# Shaping a minibinder against a PIN family toxin

The target is a putative PIN family toxin component of a toxin-antitoxin system from Flavobacteriaceae.

Target sequence: MKKEKIILDTNLWISFIISDKLKSLDIILKENNVKFLYSSHLLEEIDNVIRRPKFKKYFSESNWYLLIELFTTYGIQIDVVSNLAICRDSKDNFLLNLAIDGKADFLITGDNDLLVLEKIENTRIVTFSDYINNKPIK

Starting binder sequence: QSLLDFILELDIEDPEDRRELQEKMRQFVRENGLDPDDPEDQKKIFVRALQQLIQMAQRSADPKDVARQAVALAMAYQARQ

The predicted pose of the binder on its target:
């Protein structure tokens, strides 16, 4: 069975780190038989949060182990070459171009500027809640 | 000799090797024509090294060993921020 390809936006990654839910994410990814796409730009966005003093404590050695194991197990690196200016807020276009170049099935985000698009090519744009609630049990 | 070759041979239990990692990262930033005192250039090198280590772990017979080295890189980078 072909593995589903998803994108988790920057804020969702940070939310899992801050809430100490990376083990829960592992369970969700394993149970849904999915891979997630990432790019250097997405990692740089996560790093921008690492550099803020108030967030440093959430990037513990144990959370780094969990993050690296998640990326090793489920991650697919995409070298994004598309540079379309689709969304009016230019900071979000890198996620749309990642979805296009990686042929993502879902872009999972809480950003209304992305959600109003509903879809780009064959990628559906949904909230995390909608993604989880719309999955058939297999 | 690349930064990855140094990281993969690093003894993460040796405090001297961990301190040397920070200097090697700065040297690698300079070798790539970047400014080792610019946090954005430090970020570019960190992200590139991390991506390469993740890819190596994906194809390695001992992924946990490569993952430990990637964590050592991340912790050394974070300590300088």
């Amino acid at each position: 069975m072909k593995k589903e390809k998803i994108i988790l936006d920057t804020n969702l990654w940070i939310s899992f780190i801050i809430s100490d839910k990376l083990k829960s994410l592992d369970i969700i990814l394993k149970e849904n038989n999915v891979k997630f796409l990432y790019s250097s730009h997405l990692l740089e966005e996560i790093d921008n949060v690492i550099r803020r003093p108030k967030f440093k404590k959430y990037f513990s050695e144990s959370n780094w182990y969990l993050l690296i194991e998640l990326f090793t197990t489920y991650g697919i690196q995409i070298d994004v070459v598309s540079n379309l200016a689709i969304c009016r807020d230019s900071k979000d276009n890198f996620l749309l171009n990642l979805a296009i170049d990686g042929k993502a099935d879902f872009l999972i985000t809480g950003d209304n500027d992305l959600l109003v698009l509903e879809k780009i090519e064959n990628t559906r744009i949904v909230t995390f809640s909608d993604y989880i609630n719309n999955k058939p049990i297999k | 000799q690349s930064l990855l070759d140094f990281i993969l041979e690093l003894d993460i239990e040796d405090p001297e090797d961990r301190r040397e990692l920070q200097e090697k990262m700065r040297q690698f930033v300079r070798e790539n024509g970047l400014d080792p005192d610019d946090p954005e250039d430090q970020k570019k090198i960190f992200v590139r090294a991390l991506q390469q280590l993740i890819q190596m772990a994906q194809r390695s017979a001992d992924p946990k060993d490569v993952a430990r080295q990637a964590v050592a890189l991340a912790m050394a980078y974070q300590a300088r921020q």

All structures here are modeled, so read every effect on binding as a prediction rather than a measurement.

## The faces of binder helices 3 and 4

Round 1 makes two changes to the starting binder, our first parent sequence. With D5E and Q78S installed, the design is predicted to be an inferior binder. Position 5, in helix 1, has no stable target contact either way. In helix 4, Q78 rests against target I50 and K56 and hydrogen bonds to target W64 and the F59 backbone, whereas serine only grazes target R51 and W64. Lost reach is a plausible cause, though the changes are not separated.

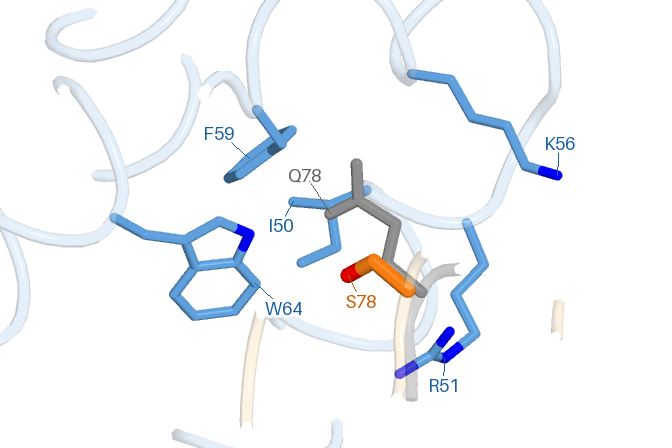
Q78S near target I50, K56, F59 and W64, with the old side chain gray, the new one orange and target residues blue. Throughout, dashed lines are the polar contacts of just the one model drawn; the text counts only contacts that most of the models share.

In round 2, what Q51M and A67V produce is tighter predicted binding. In helix 3, methionine keeps glutamine's contacts with target S40, L43 and Q77, adds Y38 and S39, and makes a backbone hydrogen bond to Q77. In helix 4, valine settles against target Y65 and I68, which alanine hardly reaches. Either gain in nonpolar packing could be responsible. Both changes enter the parent sequence.

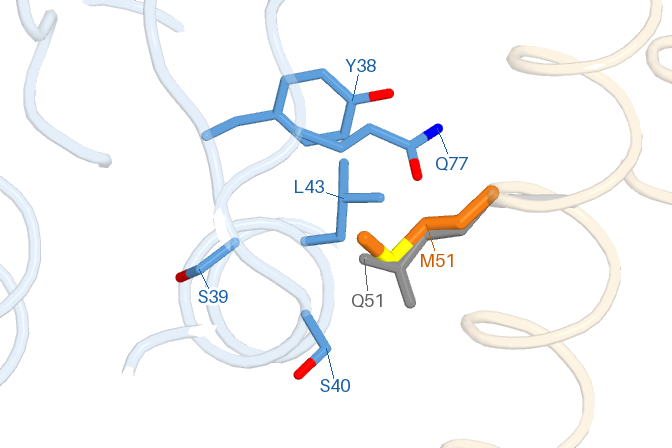
Q51M beside target Y38, S39, S40, L43 and Q77.

In round 3, the F46L form is expected to grip the target less tightly. The helix 3 phenylalanine lies against target W64, while leucine only brushes W64 and D47. Binder K43 also loses its hold on target E44, D47 and N48. Leucine probably cannot replace the broad ring that meets the tryptophan.

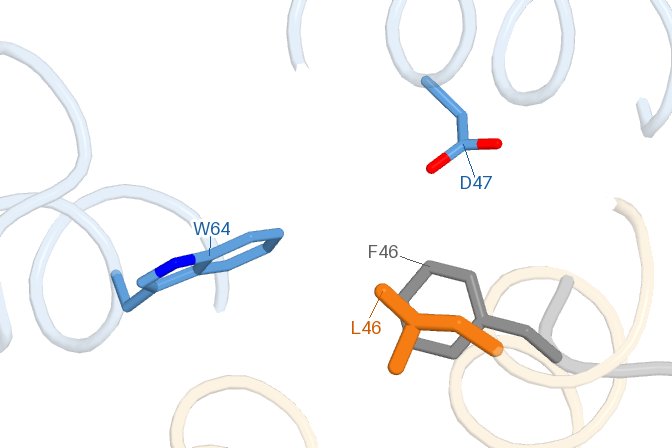
F46L beside target D47 and W64.

Round 4 tries V47M and L50R in helix 3, and modeled binding moves sharply downward. In the parent sequence, V47 nestles against target S40, L43 and E44, and L50 against target I68. The variant has no reliable pose, so its contacts cannot be read. Crowding by methionine or burial of arginine's charge could each be the cause.

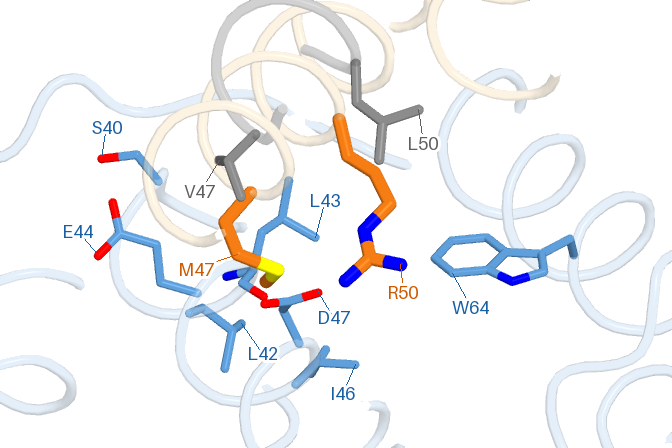
V47M and L50R laid onto the earlier design's pose, near target S40, L43, E44 and W64.

## Helix 4 opposite target I68

In round 5, the A70Q variant is predicted to lose a great deal of affinity. Glutamine contacts target I68 just as alanine does, but binder M51 loses its backbone hydrogen bond to target Q77. The contacts alone hardly explain so large a drop. Perhaps the longer side chain has too little room and shifts the binder.

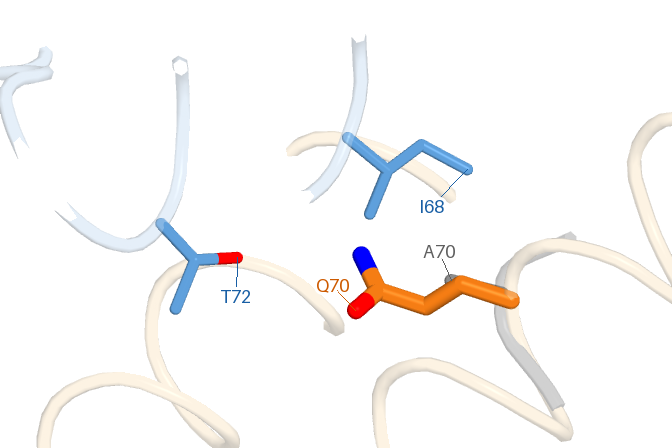
A70Q beside target I68 and T72.

Round 6 installs A70M and M75F, giving an inferior binder in the model. Methionine 70 makes no lasting contact, giving up target I68. Phenylalanine 75 keeps target E61 and W64 and adds S60. Elsewhere, binder K64 gains a salt bridge to target E69, while binder K43 lets go of target E44, D47 and N48. Bulk at 70 is a suspect, but F75 may share the blame.

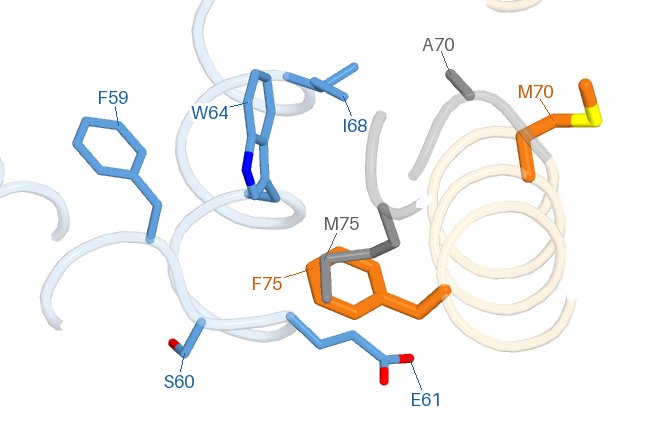
A70M and M75F near target S60, E61, W64 and I68.

## The charged end of helix 3

In round 7, K43E and Q81R leave predicted binding essentially unaltered. Binder K43 lies along target E44 and D47 and hydrogen bonds to N48, close to the like charge of R51. Glutamate reverses the arrangement, pairing with R51 while sitting near both acids, so attraction and repulsion may roughly cancel. At the binder's C-terminus, arginine touches target R51 as glutamine does. Neither change is kept.

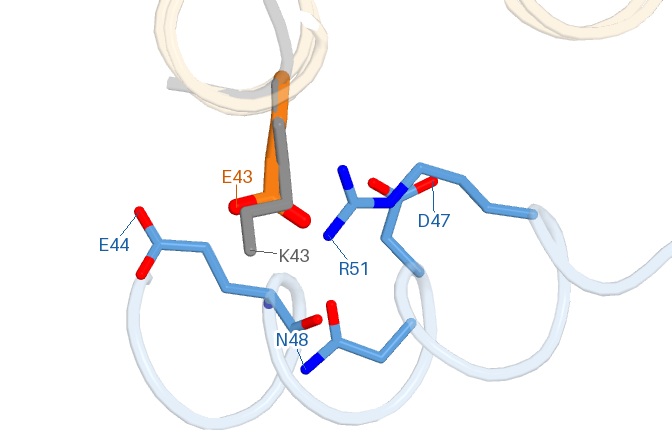
K43E among target E44, D47, N48 and R51.

In round 8, the K43R form is predicted to grip the target more tightly. Arginine retains the hydrogen bond to target N48, adds a salt bridge to D47 and spreads its packing onto N48 and R51. Its broad guanidinium group seems to engage this polar patch well enough to outweigh the positive charge of R51. K43R joins the parent sequence.

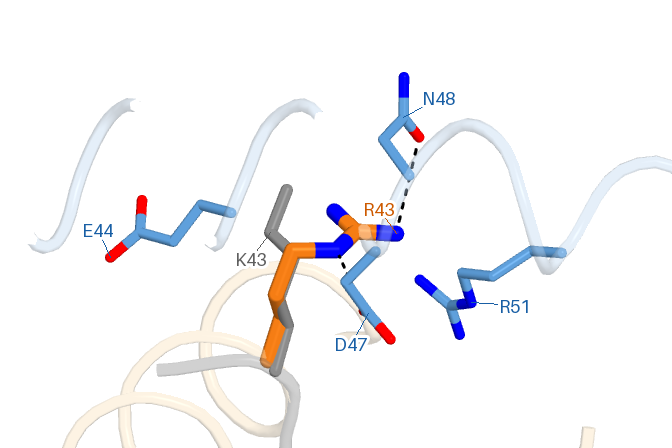
K43R among target E44, D47, N48 and R51.

## In and around the contacts with target D47, W64 and I68

Round 9 tries K64E in helix 4, and modeled binding moves neither up nor down to any clear degree. Neither side chain holds a target contact, which probably explains why reversing the charge matters so little. The parent sequence keeps lysine.

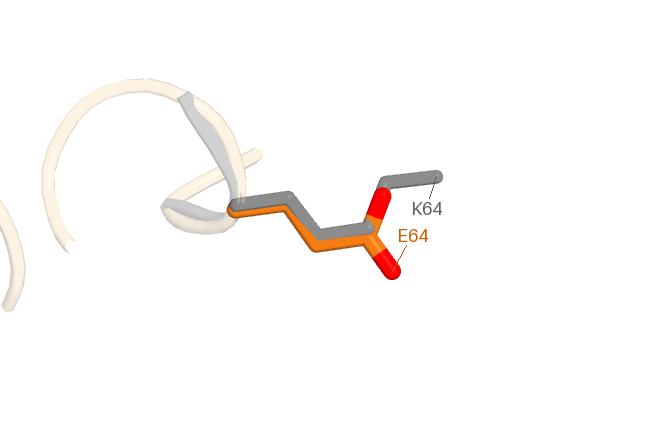
K64E, with no target residue close enough to be drawn.

In round 10, the variant with F46L and R68A is expected to lose much of its affinity. Binder F46, now resting on target D47, becomes a leucine that scarcely reaches it. In helix 4, alanine removes R68's faint contact with target Y65. Binder R43 also loses target E44 and N48, and binder L50 leaves target I68. This fits round 3, though R68A may add to the damage.

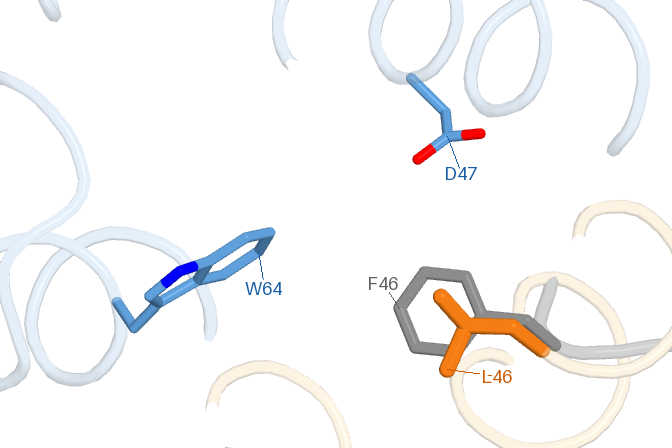
F46L near target D47 and W64.

Round 11 installs K44E and Q78E, and the result is a far inferior binder by prediction. Glutamate 78 trades hydrogen bonds with target W64 and the F59 backbone for a salt bridge with target R51. Binder position 44, in helix 3, only skims target E44 before and after, but now brings a like charge to it. Repulsion, the lost bonds or both may be at work.

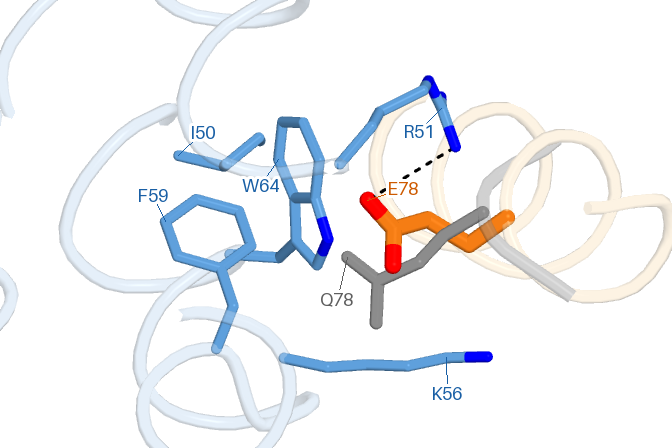
Q78E near target R51, F59 and W64.

In round 12, what K44H and A70F produce is much weaker predicted binding. Histidine gains a hydrogen bond to target E44, and phenylalanine still contacts target I68. However, binder M51 loses target S39 and its backbone bond to Q77, and binder V71 loses target I68. The echo of round 5 suggests crowding at position 70, without isolating it.

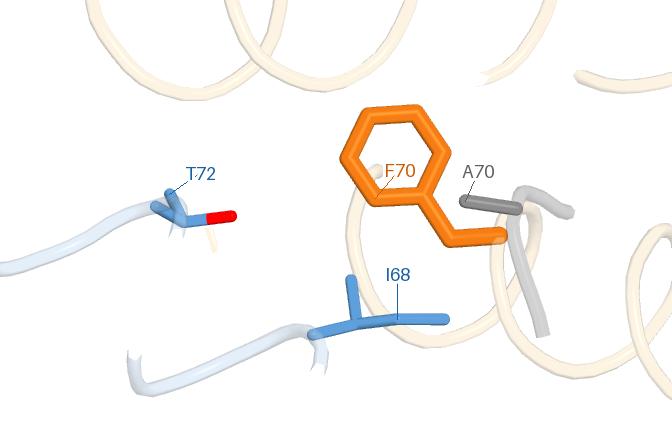
A70F beside target I68 and T72.

In round 13, the L50M form is expected to grip the target about as tightly as the parent sequence. Methionine sits on target I68 as leucine does, and binder A57 regains contact with target T72. Either medium-sized nonpolar side chain seems to serve, and leucine stays.

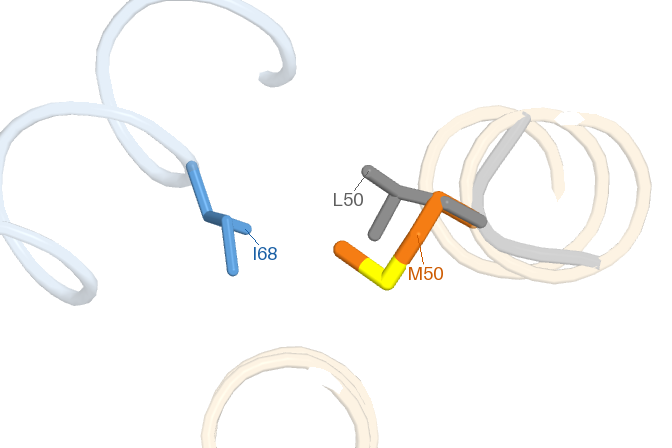
L50M beside target I68.

Round 14 combines Y77R and Q78E in helix 4, and modeled binding stays roughly level. Arginine turns tyrosine's hydrogen bond with target D47 into a salt bridge, while approaching the like charge of target R51. Glutamate gives up Q78's hydrogen bonds and only grazes target R51 and K56. The salt bridge may offset that loss, or Q78E may have been the smaller problem in round 11. Neither change is adopted.

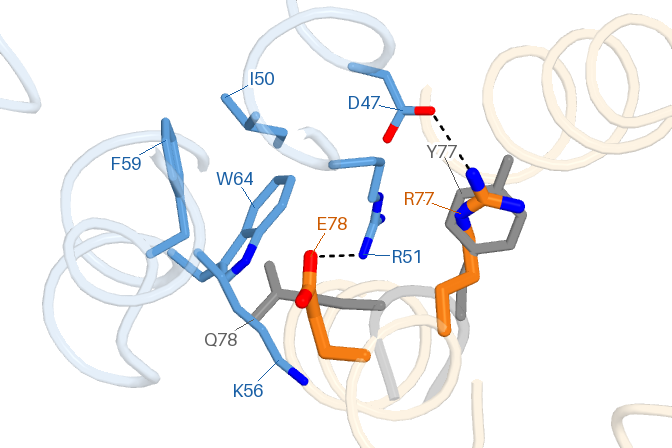
Y77R and Q78E near target D47, R51, K56 and W64.

## Helix 2 and the middle of helix 4

In round 15, the variant with F28E and A70G is predicted to gain affinity. Position 28, in helix 2, has no stable target contact either way, and glycine makes only slight contact with target I68. Meanwhile binder F46 moves from target D47 back to W64, and binder Q55 packs against target Q77. Removing the methyl group may let the helices seat better, though an indirect effect of F28E is possible. Both changes enter the parent sequence.

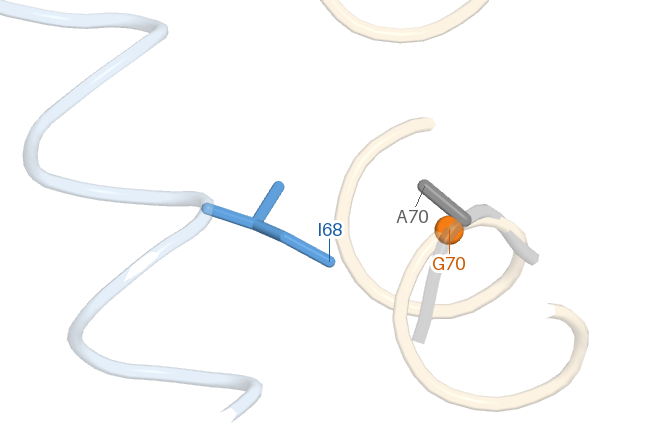
A70G beside target I68.

Round 16 installs G70R, giving a far inferior binder in the model. Arginine packs against target I68 and T72 and hydrogen bonds to T72. Yet binder A57 loses target T72, binder V67 loses target I68, and binder Q78 loses target I50. The long side chain probably acts as a wedge, making its own contacts at its neighbors' expense.

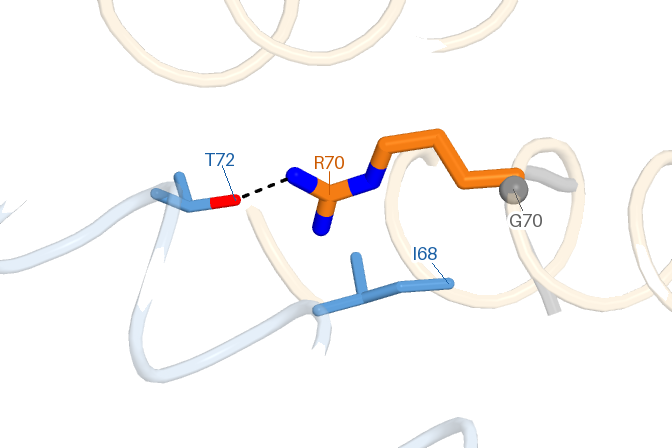
G70R beside target I68 and T72.

## Helix 3 from target S40 to R51

In round 17, M51E and Q78S leave predicted binding about the same. Glutamate gives up target Y38 and Q77, but keeps S40 and L43 and hydrogen bonds to the side chain and backbone of S40. Binder R48 also bonds to that target serine. Serine 78 again loses glutamine's hydrogen bonds, so the new polar contacts may be compensating. The parent sequence stands.

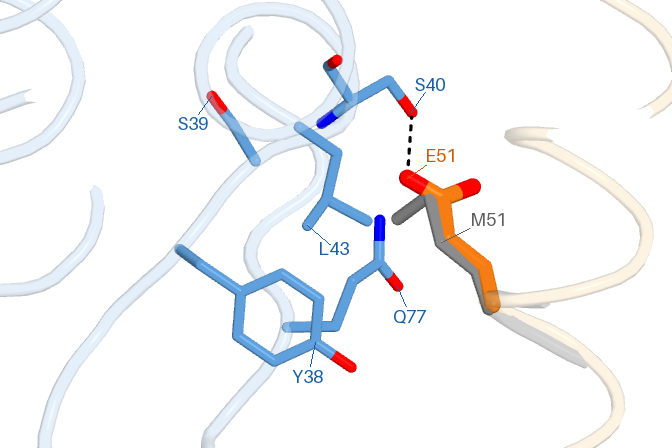
M51E beside target Y38, S40, L43 and Q77.

In round 18, the form with R43K and K44R is expected to grip the target about as tightly. Lysine 43 loses the salt bridge to target D47 but still bonds to N48 and lies along E44, D47 and R51. Binder position 44 remains in glancing contact with target E44. The contacts do not explain why undoing round 8 costs so little here. Neither change is kept.

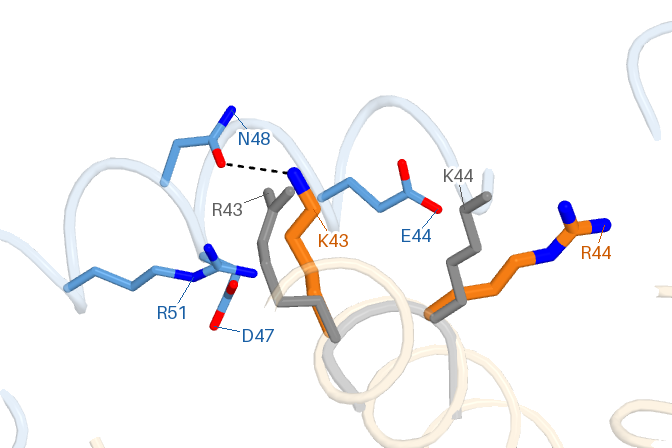
R43K and K44R near target E44, D47, N48 and R51.

## What the target asks of a binder

The best design is the parent sequence from round 15, carrying F28E, K43R, Q51M, A67V and A70G. It has a confidently modeled interface and is predicted to bind far better than the start.

Final binder sequence: QSLLDFILELDIEDPEDRRELQEKMRQEVRENGLDPDDPEDQRKIFVRALMQLIQMAQRSADPKDVVRQGVALAMAYQARQ

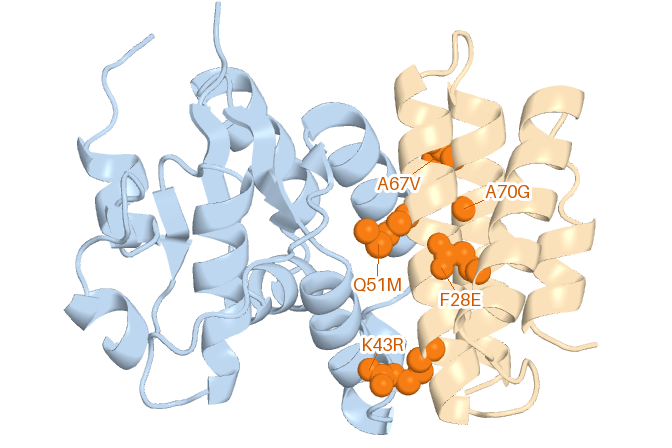
The final complex, with the target pale blue, the binder pale orange and side chains that differ from the start as orange spheres.

The predictions favor a nonpolar core on binder helices 3 and 4: an aromatic ring at 46 against target W64, leucine or methionine at 50 against target I68, and valine at 67 against target Y65 and I68. Methionine at 51 covers target Y38 and L43, although glutamate is tolerated alongside Q78S. Binder V47, I54, V71 and A74 complete the core, and Q58 bonds to the target backbone, but none is varied alone.

At the polar edge, the predictions favor arginine at 43 for target D47 and N48, though lysine does about as well alongside R44. Binder Y77 bonds to target D47, and Q78 reaches target W64 and the F59 backbone. No variant replacing Q78 comes out ahead, though some break even.

Position 70 is best kept as glycine or alanine, since every variant with a larger residue there is predicted to bind worse, even when that residue adds contacts. The predictions also argue against leucine at 46 and against the pairings of V47M with L50R and K44E with Q78E.